Substitutions in a minibinder against a Halobacillus NUDIX hydrolase

The target is a NUDIX hydrolase from Halobacillus, or possibly one domain of it, with this sequence: MYMDVRFEARETRFNYRSAGILIEEGHVLFHKQKGDAYWALPGGGIEIGEKSEDTIIREMKEELGYEVEVIQSLWVAENFFTYHQNDFHELGFYYLLHTNESHLQSGPFYGLEGERLIYQWLPIEALEDYHLQPSFLSKRLQDLPDQIEHVIVEMHE

The starting design is a helical minibinder of 83 residues: HRLTIEEMTGEEVDAFRDLIERIAEARAEGEPTEELFAEAAEVFGDLAEEVNREEADALRDFAREELGDDYAEFEDYLFAPFR

Here is the predicted structure of the unmutated complex.
């Protein structure tokens, strides 16, 4: 049985997460919980013994039913943020994804796991009009790196 | 002194308390809880924008106490975007 690598210490939750960048026609797929102000990339916790590339492939299938391939590792991010009055210390892997089927659609929609997460394709050129977590995404998605980059980011409350 | 949920007031605090208690009851009776978890997490998210850290801790302490081992499942709803 696989278990997510996460724990709490010193009143901070450690996350070990894999996230995906899926781009269609200048739009990137994001999600948020109902009522949240911030959008985040789809993804999930890396399980013990699971490679981070396999994590995002599994999560896209589970959450959305999308069959994806990993094209490139874009970022490894140390992300320090607060969400719902909880402090997070997150090590995240960010992968550029490919799919053979078009999934682009207008407006918000739900995935396969119910209505707690809202998905939406956001226009890359307008990402600065949105609140994104991590915050580096608004600029860096407009100019993807040729080689993996290490990013350290903090979100002020 | 650590703040407790009993020392807090407000319609959303009352709603959160009621939802957590209903989840605990449903689990004890073997009834489905998914919609109740989602609703409680939504109310908590709304409260989290209004309360300070000490108050948020009081709400989570109540949920931990009432849900026991099931609190870990509630966390999947509380932190769904970053699960």
């Amino acid at each position: 049985m696989y278990m997510d690598v996460r724990f709490e210490a010193r009143e901070t939750r450690f996350n070990y997460r894999s996230a995906g960048i899926l781009i269609e026609e200048g739009h990137v797929l994001f999600h948020k919980q109902k009522g949240d102000a911030y959008w985040a990339l789809p993804g999930g916790g890396i399980e013990i013994g699971e490679k981070s590339e396999d994590t995002i492939i599994r999560e896209m299938k589970e959450e959305l039913g999308y069959e994806v391939e990993v094209i490139q590792s874009l970022w490894v991010a140390e992300n320090f943020f607060t969400y719902h009055q909880n402090d997070f210390h997150e090590l995240g892997f960010y992968y550029l994804l490919h799919t053979n089927e078009s999934h682009l659609q207008s407006g918000p929609f739900y995935g396969l796991e119910g209505e707690r997460l809202i998905y939406q394709w956001l226009p890359i050129e307008a990402l600065e009009d949105y609140h994104l977590q991590p915050s580096f995404l608004s600029k860096r998605l407009q100019d993807l790196p040729d080689q993996i980059e290490h990013v350290i980011v903090e979100m002020h409350e | 002194h650590r703040l407790t949920i009993e020392e807090m007031t407000g319609e959303e605090v009352d709603a959160f308390r009621d939802l957590i208690e209903r989840i605990a009851e449903a689990r004890a009776e073997g009834e489905p809880t998914e919609e109740l978890f989602a609703e409680a997490a939504e109310v908590f998210g709304d409260l989290a924008e209004e309360v300070n850290r000490e108050e948020a801790d009081a709400l989570r302490d109540f949920a931990r106490e009432e849900l026991g081992d099931d609190y870990a499942e509630f966390e999947d709803y509380l932190f769904a975007p970053f699960r």

The site spans strands and loops of the target. The strands contribute charged and polar residues such as R13, N15 and R17, along with the aromatic F81, Y83 and F88, while the loops supply R6, E11, H84, Q85, R116 and L117, among others. All structures and effects on binding described here are computed estimates, not measurements.

Each design is made from the current lead, initially the starting design, and compared with it. Substitutions always refer to the binder.

Does F44Y damage the interface with the target?

Prediction: No, it likely benefits binding. In the binder's second helix, F44 rests against target H84. Tyrosine keeps the ring and adds a hydroxyl, and it forms a hydrogen bond to the backbone of that histidine. This plausibly explains the gain, although contacts elsewhere also shift. The design becomes the current lead.

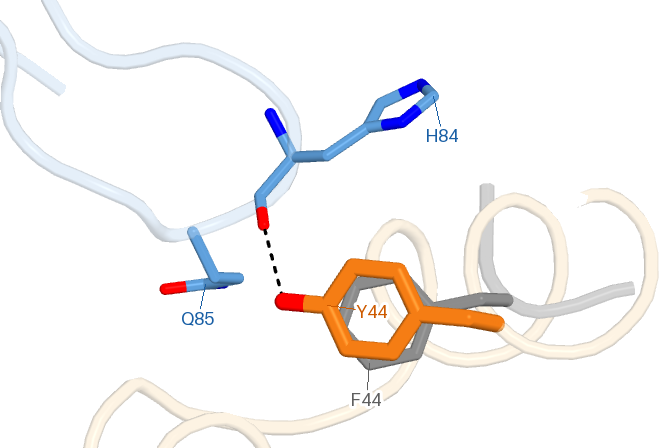
F44Y beside target H84 and Q85, with the old side chain in gray, the new one in orange and target residues in blue. Only one of the repeated predictions is pictured each time, with dashes for its possible hydrogen bonds; the discussion ignores those that don't recur across predictions.

Is binding preserved in the R53K design?

Prediction: Yes, it is expected to be essentially preserved. Binder R53, in the third helix, forms a salt bridge with target D87 and hydrogen bonds to the backbone of target E11 and Q85. Lysine keeps the charge but hardly reaches these residues, suggesting that the bonds add little net benefit. The lead stays.

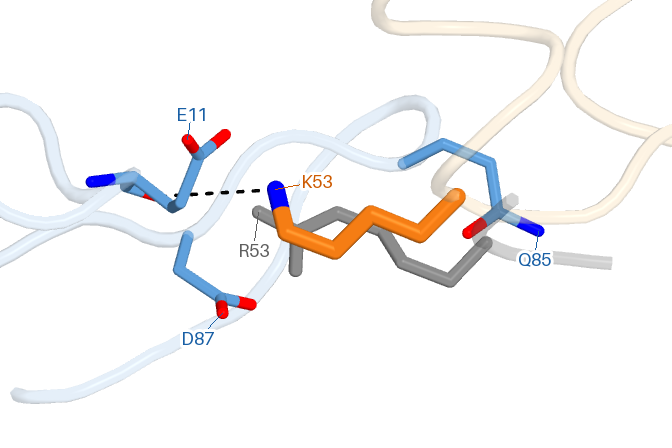
R53K near target E11, Q85 and D87.

Does binding go down after Y44L+L78Q+F79S?

Prediction: Yes, modelled binding falls sharply, and the binder can no longer be placed reliably. The substitutions remove the tyrosine bonded to target H84, make a peripheral leucine polar, and take away a ring lying against target Y83, N86 and F88. Losing that aromatic packing is a plausible cause, but the effects cannot be separated. None is kept.

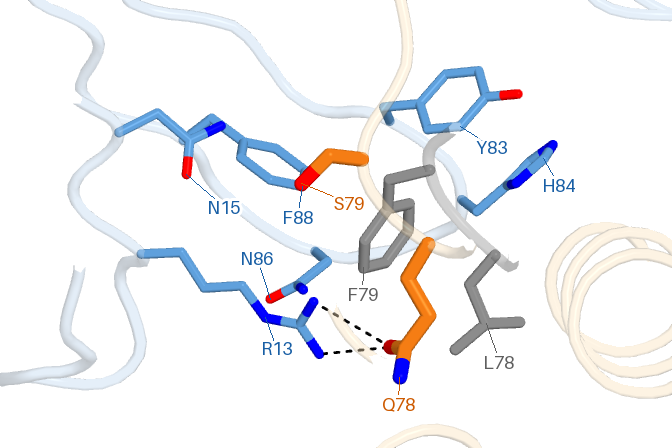
F79S and L78Q with target R13, N15, Y83, H84, N86 and F88.

True or false: with N52T, the binder no longer binds as well as the current lead?

Prediction: False; it is predicted to bind about as well. Asparagine and threonine are both small and polar, and either only grazes target Q85 from this binder loop. A backbone hydrogen bond appears between binder A48 and target Q85 without evident benefit, and the lead is unchanged.

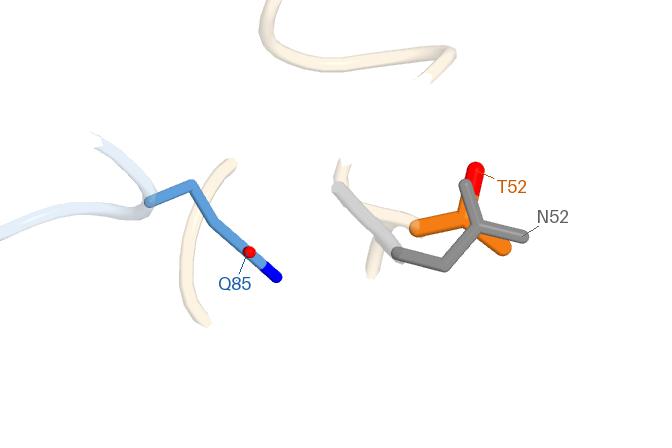
N52T beside target Q85.

Is A38V+R53K a poorer binder than the current lead?

Prediction: No, it is computed to be roughly equivalent. Valine gives up the backbone hydrogen bond from binder A38 to target R116, and lysine again lets go of target E11, Q85 and D87. These contacts appear dispensable here. The pair is not adopted.

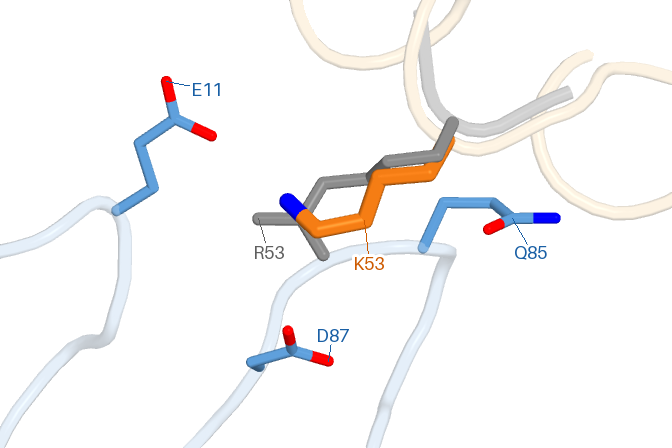
R53K, from A38V+R53K, with target E11, Q85 and D87.

Would E42Q+V51G+R53K outcompete the current lead for the target?

Prediction: Yes, as modelled it plausibly would. Binder K53 now forms a salt bridge with target E11, replacing the arginine's bridge to target D87. Binder G51 retains the backbone hydrogen bond to target Q85, while binder Q42 only brushes target K34 and R116. Nearby, binder A48 and E49 settle against target Q85 and H84, respectively. Glycine may let the loop fit more closely, but no substitution can be credited alone. All three are carried forward.

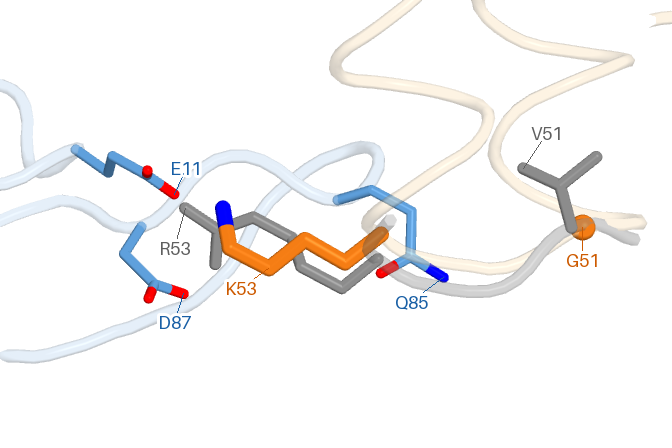
R53K and V51G near target E11, Q85 and D87.

Does L78I harm the interface?

Prediction: Yes, predicted binding suffers. Binder L78, at the end of the fourth helix, lies at the fringe of target Q33, Y83 and H84. Isoleucine gains backbone hydrogen bonds to target Q33 and H84, so the contacts do not explain the loss. Branching close to the backbone may suit this helix less well. Leucine stays.

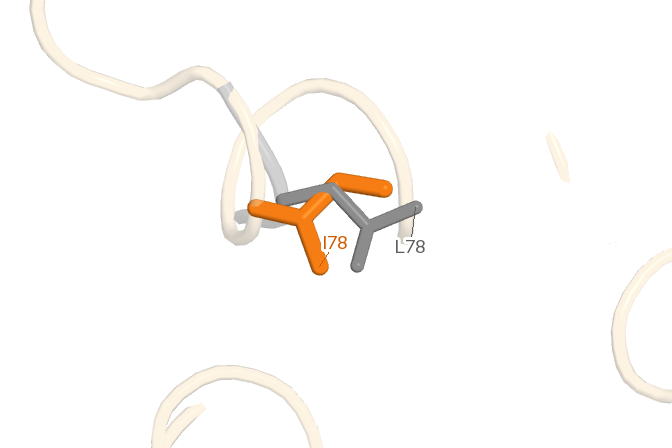
L78I in the binder, with no target residue close enough to be drawn.

Is binding preserved with N52T+K53R+F74L?

Prediction: No, it is expected to be greatly reduced. Binder position 53 trades its salt bridge with target E11 for one with target D87, and binder position 52 remains marginal. Neither residue at binder position 74 touches the target steadily. Since the exchanges at 52 and 53 were neutral alone on an earlier lead, F74 may support the binder's own fold, though it is not tested separately. The design is set aside.

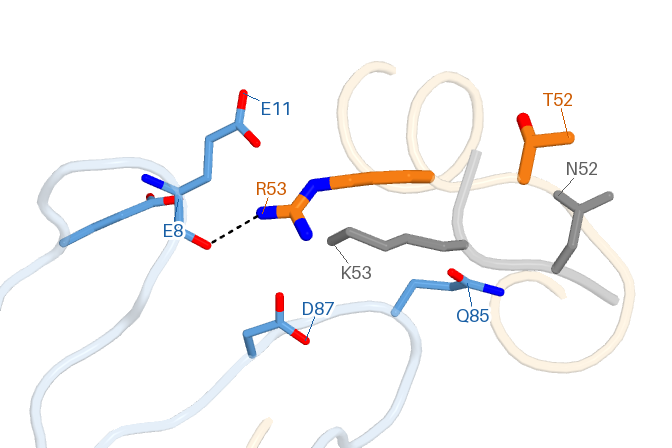
K53R and N52T with target E8, E11, Q85 and D87.

After G45I, does binding go down?

Prediction: No, computed binding stays about level. Isoleucine in the second helix leans on target H84, which glycine scarcely reaches. Other contacts come and go, with binder K53 losing its bridge to target E11, so gains and losses may cancel. The lead keeps glycine.

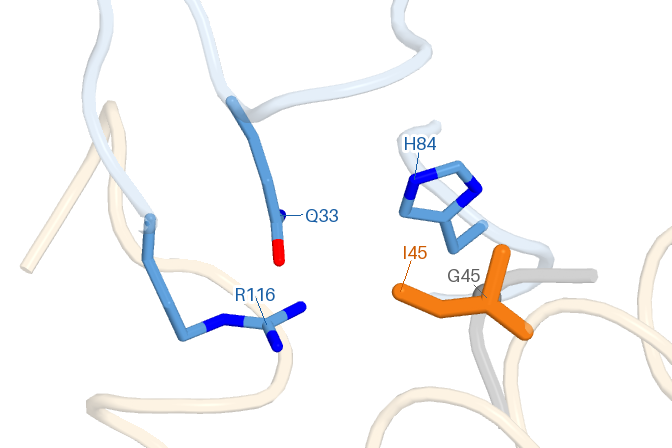
Binder substitution G45I near target Q33, H84 and R116.

True or false: Y77H+P81I+R83K binds less well than the current lead?

Prediction: True; it is predicted to bind far less well, and no dependable binding position emerges. In the lead, binder Y77 lies against target R116, and binder R83 pairs its backbone with that of target G45. Binder P81 nestles among target Q33, Y83 and L117 while its backbone bonds to target R17 and H31. Proline's rigidity may shape this tail, but any of the substitutions could contribute. All are dropped.

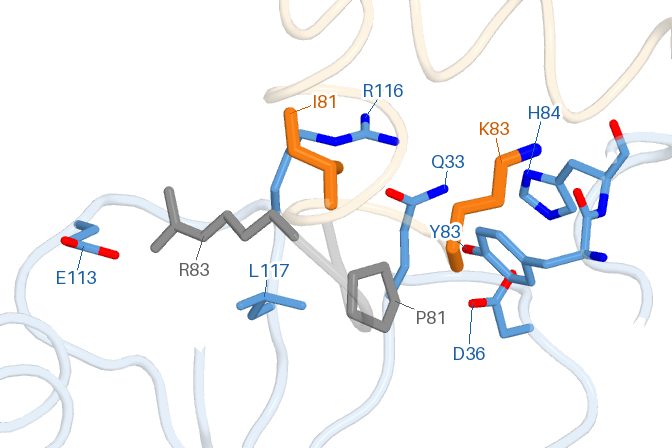
R83K and P81I, laid onto the earlier design's pose, with target Q33, D36, Y83, H84, E113, R116 and L117.

Is A72E+L78I a poorer binder than the current lead?

Prediction: Yes, it is modelled as a much poorer one. Binder E72 replaces a backbone hydrogen bond to target R6 with a salt bridge and touches target Y2, while binder I78 stays peripheral. Elsewhere, binder R2 loses target E11 and binder A38 loses target R116. L78I is already unfavorable alone, but the contacts do not clearly explain this larger drop. Neither substitution is kept.

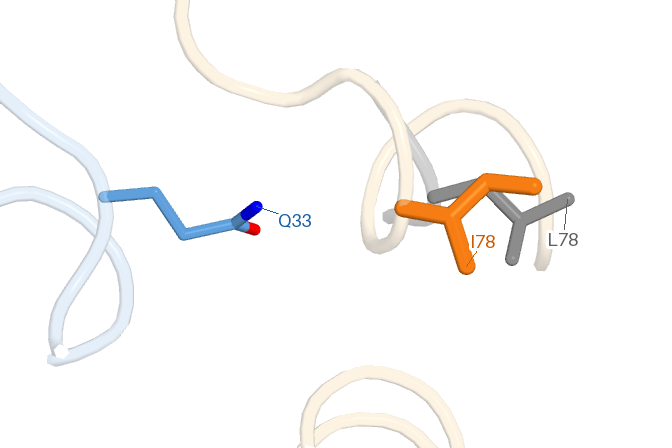
L78I, from A72E+L78I, beside target Q33.

Would R60D outcompete the current lead?

Prediction: Yes, it is expected to. Binder R60, in the third helix, hydrogen-bonds to target N86; aspartate instead forms a salt bridge with target R13. Binder Y71 also gains a hydrogen bond to that arginine, and binder Y44 switches from target H84 to N86. Placing a negative charge near a positive one probably drives the improvement. This design becomes the lead.

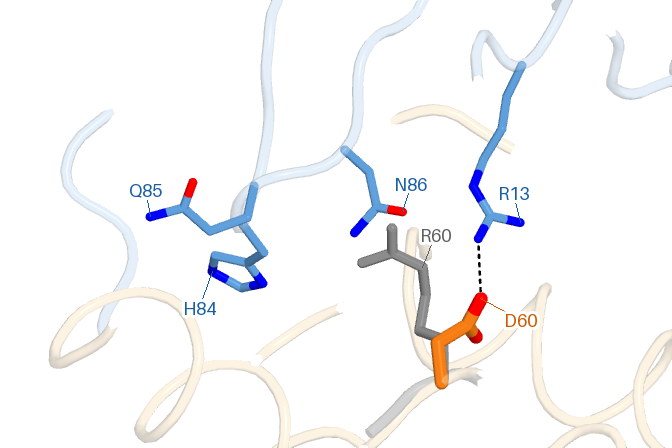
R60D with target R13, H84, Q85 and N86.

Does R83E damage the interface?

Prediction: Yes, predicted binding suffers badly. The binder's terminal arginine bonds backbone to backbone with target G45. Glutamate still bonds to that glycine and gains a salt bridge with target R6, but it sits near the acidic target D4 and E59. Binder P81 also loses its hold on target R17, H31 and L117, suggesting that repulsion unsettles the tail. Arginine stays.

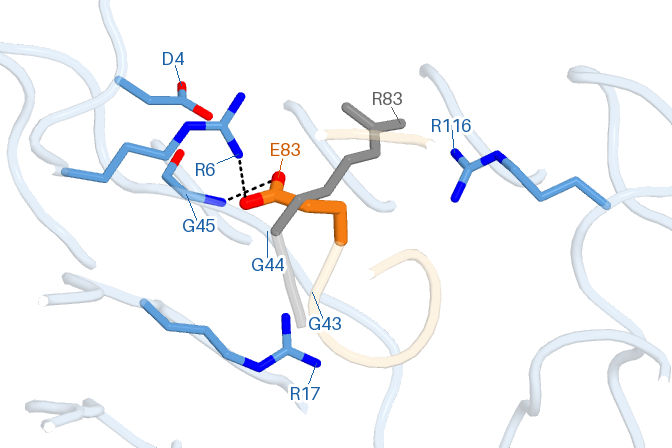
R83E among target D4, R6, R17, G43, G44, G45 and R116.

Is binding preserved in R64N+L78N+A80M?

Prediction: No, computed binding is much reduced, and the binder shifts on the target. Binder position 64 loses its salt bridge with target E8, and binder N78 makes only glancing contact. Binder A80 fits against target R116 and L117, whereas methionine lies loosely near target R6, N15, G44 and G45. It may be too bulky for alanine's place, although its effect is not isolated. The lead stands.

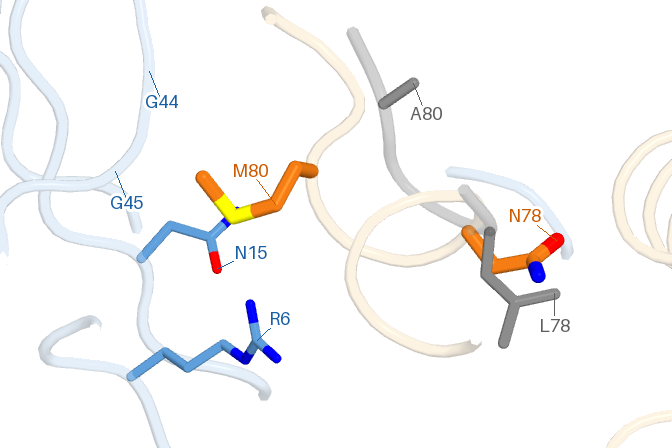
A80M and L78N, with the old binder laid onto the new pose, near target R6, N15, G44 and G45.

Does binding go down with A38V+E49D?

Prediction: No, modelled binding goes up instead. Binder V38 presses against target E115 and R116, where alanine has no steady contact in this lead. Binder D49 hydrogen-bonds to target H84, which glutamate simply lies against, although it also approaches the like-charged target D36. A38V brought no gain alongside R53K earlier, so the benefit may come from aspartate or from the changed surroundings. Both substitutions join the lead.

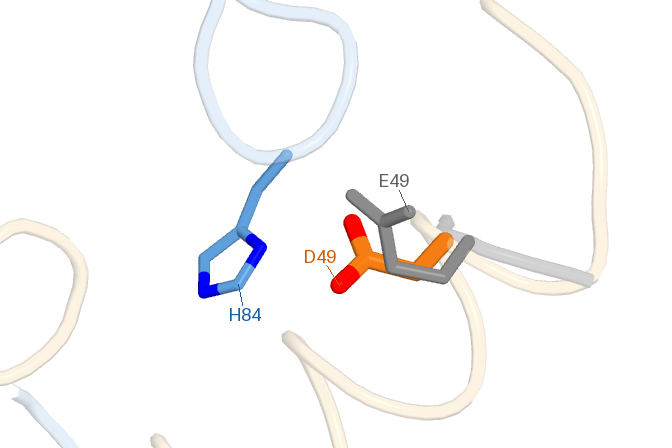
E49D beside target H84.

True or false: with F82Y, the binder falls behind the current lead?

Prediction: False; it is expected to bind about equally well. Tyrosine preserves the packing of binder F82 against target F81, Y83 and Q133 and its backbone hydrogen bond to target N15, and it also meets target A40. The pocket seems to accept a hydroxyl without rewarding it. Phenylalanine stays.

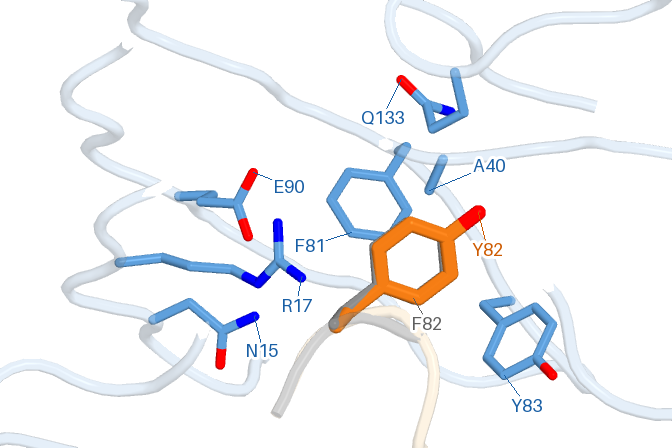
F82Y with target N15, R17, A40, F81, Y83, E90 and Q133.

Is F82E a poorer binder than the current lead?

Prediction: Yes, it is predicted to be far poorer. Glutamate loses both the packing against target F81, Y83 and Q133 and the backbone bond to target N15. Together with the tolerance for tyrosine, this suggests that the pocket suits an aromatic ring and cannot repay the cost of taking a carboxylate out of water. The substitution is discarded.

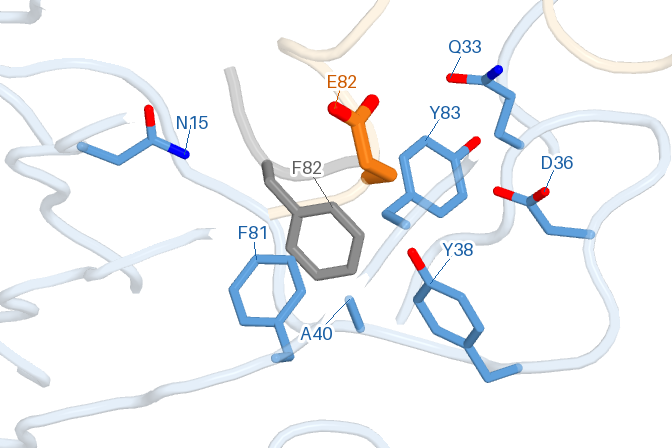
F82E with target N15, Q33, D36, Y38, A40, F81 and Y83.

Would K53R+E73Y outcompete the current lead?

Prediction: No, as modelled it would lose by a wide margin. Binder R53 regains bonds to target E11, Q85 and D87 that lysine lacks. However, tyrosine gives up the contact between binder E73 and target Y2, and binder V38 comes away from target E115 and R116. The earlier neutrality of R53K points toward E73Y, but arginine may behave differently in this lead. Neither is adopted.

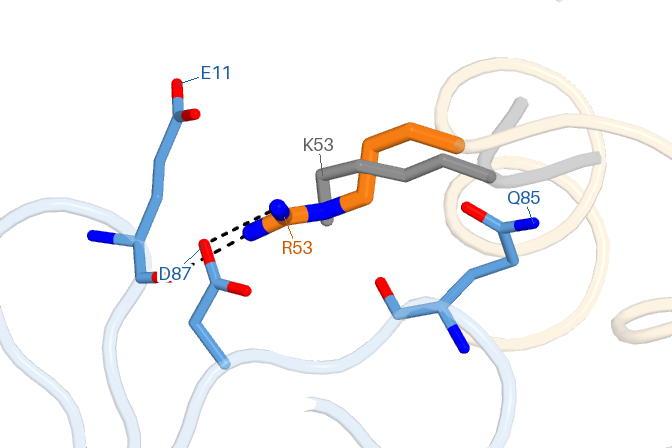
K53R near target E11, Q85 and D87.

Does A72E by itself damage the interface?

Prediction: No, binding is expected to hold. Like alanine, glutamate touches target Y2 and makes a backbone hydrogen bond to target R6, with no salt bridge this time. The earlier loss with A72E+L78I therefore probably reflects isoleucine or the combination, although the lead has since changed. Alanine stays.

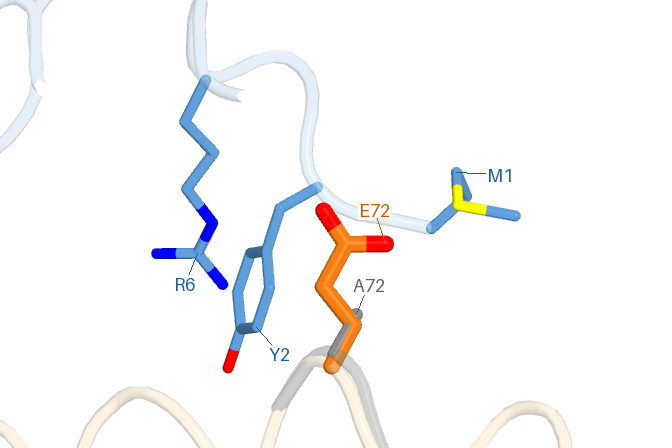
A72E beside target M1, Y2 and R6.

The best design overall carries A38V+E42Q+F44Y+E49D+V51G+R53K+R60D. It is predicted to bind far better than the starting design, with a confidently modelled interface. Its sequence is: HRLTIEEMTGEEVDAFRDLIERIAEARAEGEPTEELFVEAAQVYGDLADEGNKEEADALDDFAREELGDDYAEFEDYLFAPFR

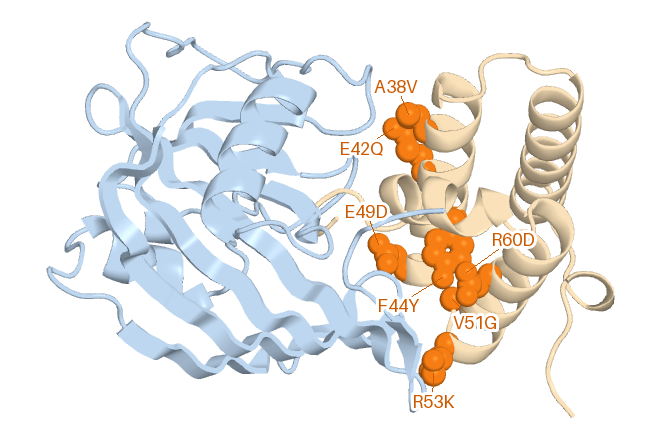
The whole final complex, with the target in pale blue, the binder in pale orange and side chains that differ from the start as orange spheres.

The predictions favor a binder whose tail, positions 79 to 83, carries the core of the interface. The clearest preferences are an aromatic ring at binder position 82, against target F81 and Y83, and arginine over glutamate at binder position 83. Evidence from combined substitutions also supports keeping the binder's aromatic F79, small A80 and rigid P81, whose backbone meets target R17 and H31.

Around that core, the predictions favor tyrosine at binder position 44 for hydrogen bonding near target H84 and N86, an acidic residue at binder position 60 facing target R13, and leucine over isoleucine at binder position 78. Binder Q42, G51 and K53 are favored as a group, as are V38 and D49, while binder positions 45, 52 and 72 tolerate the single substitutions tried. The predictions argue against acidic residues at the binder's last two positions and suggest caution with its E73 and F74. They also discourage trusting a new salt bridge or hydrogen bond without checking what is lost elsewhere.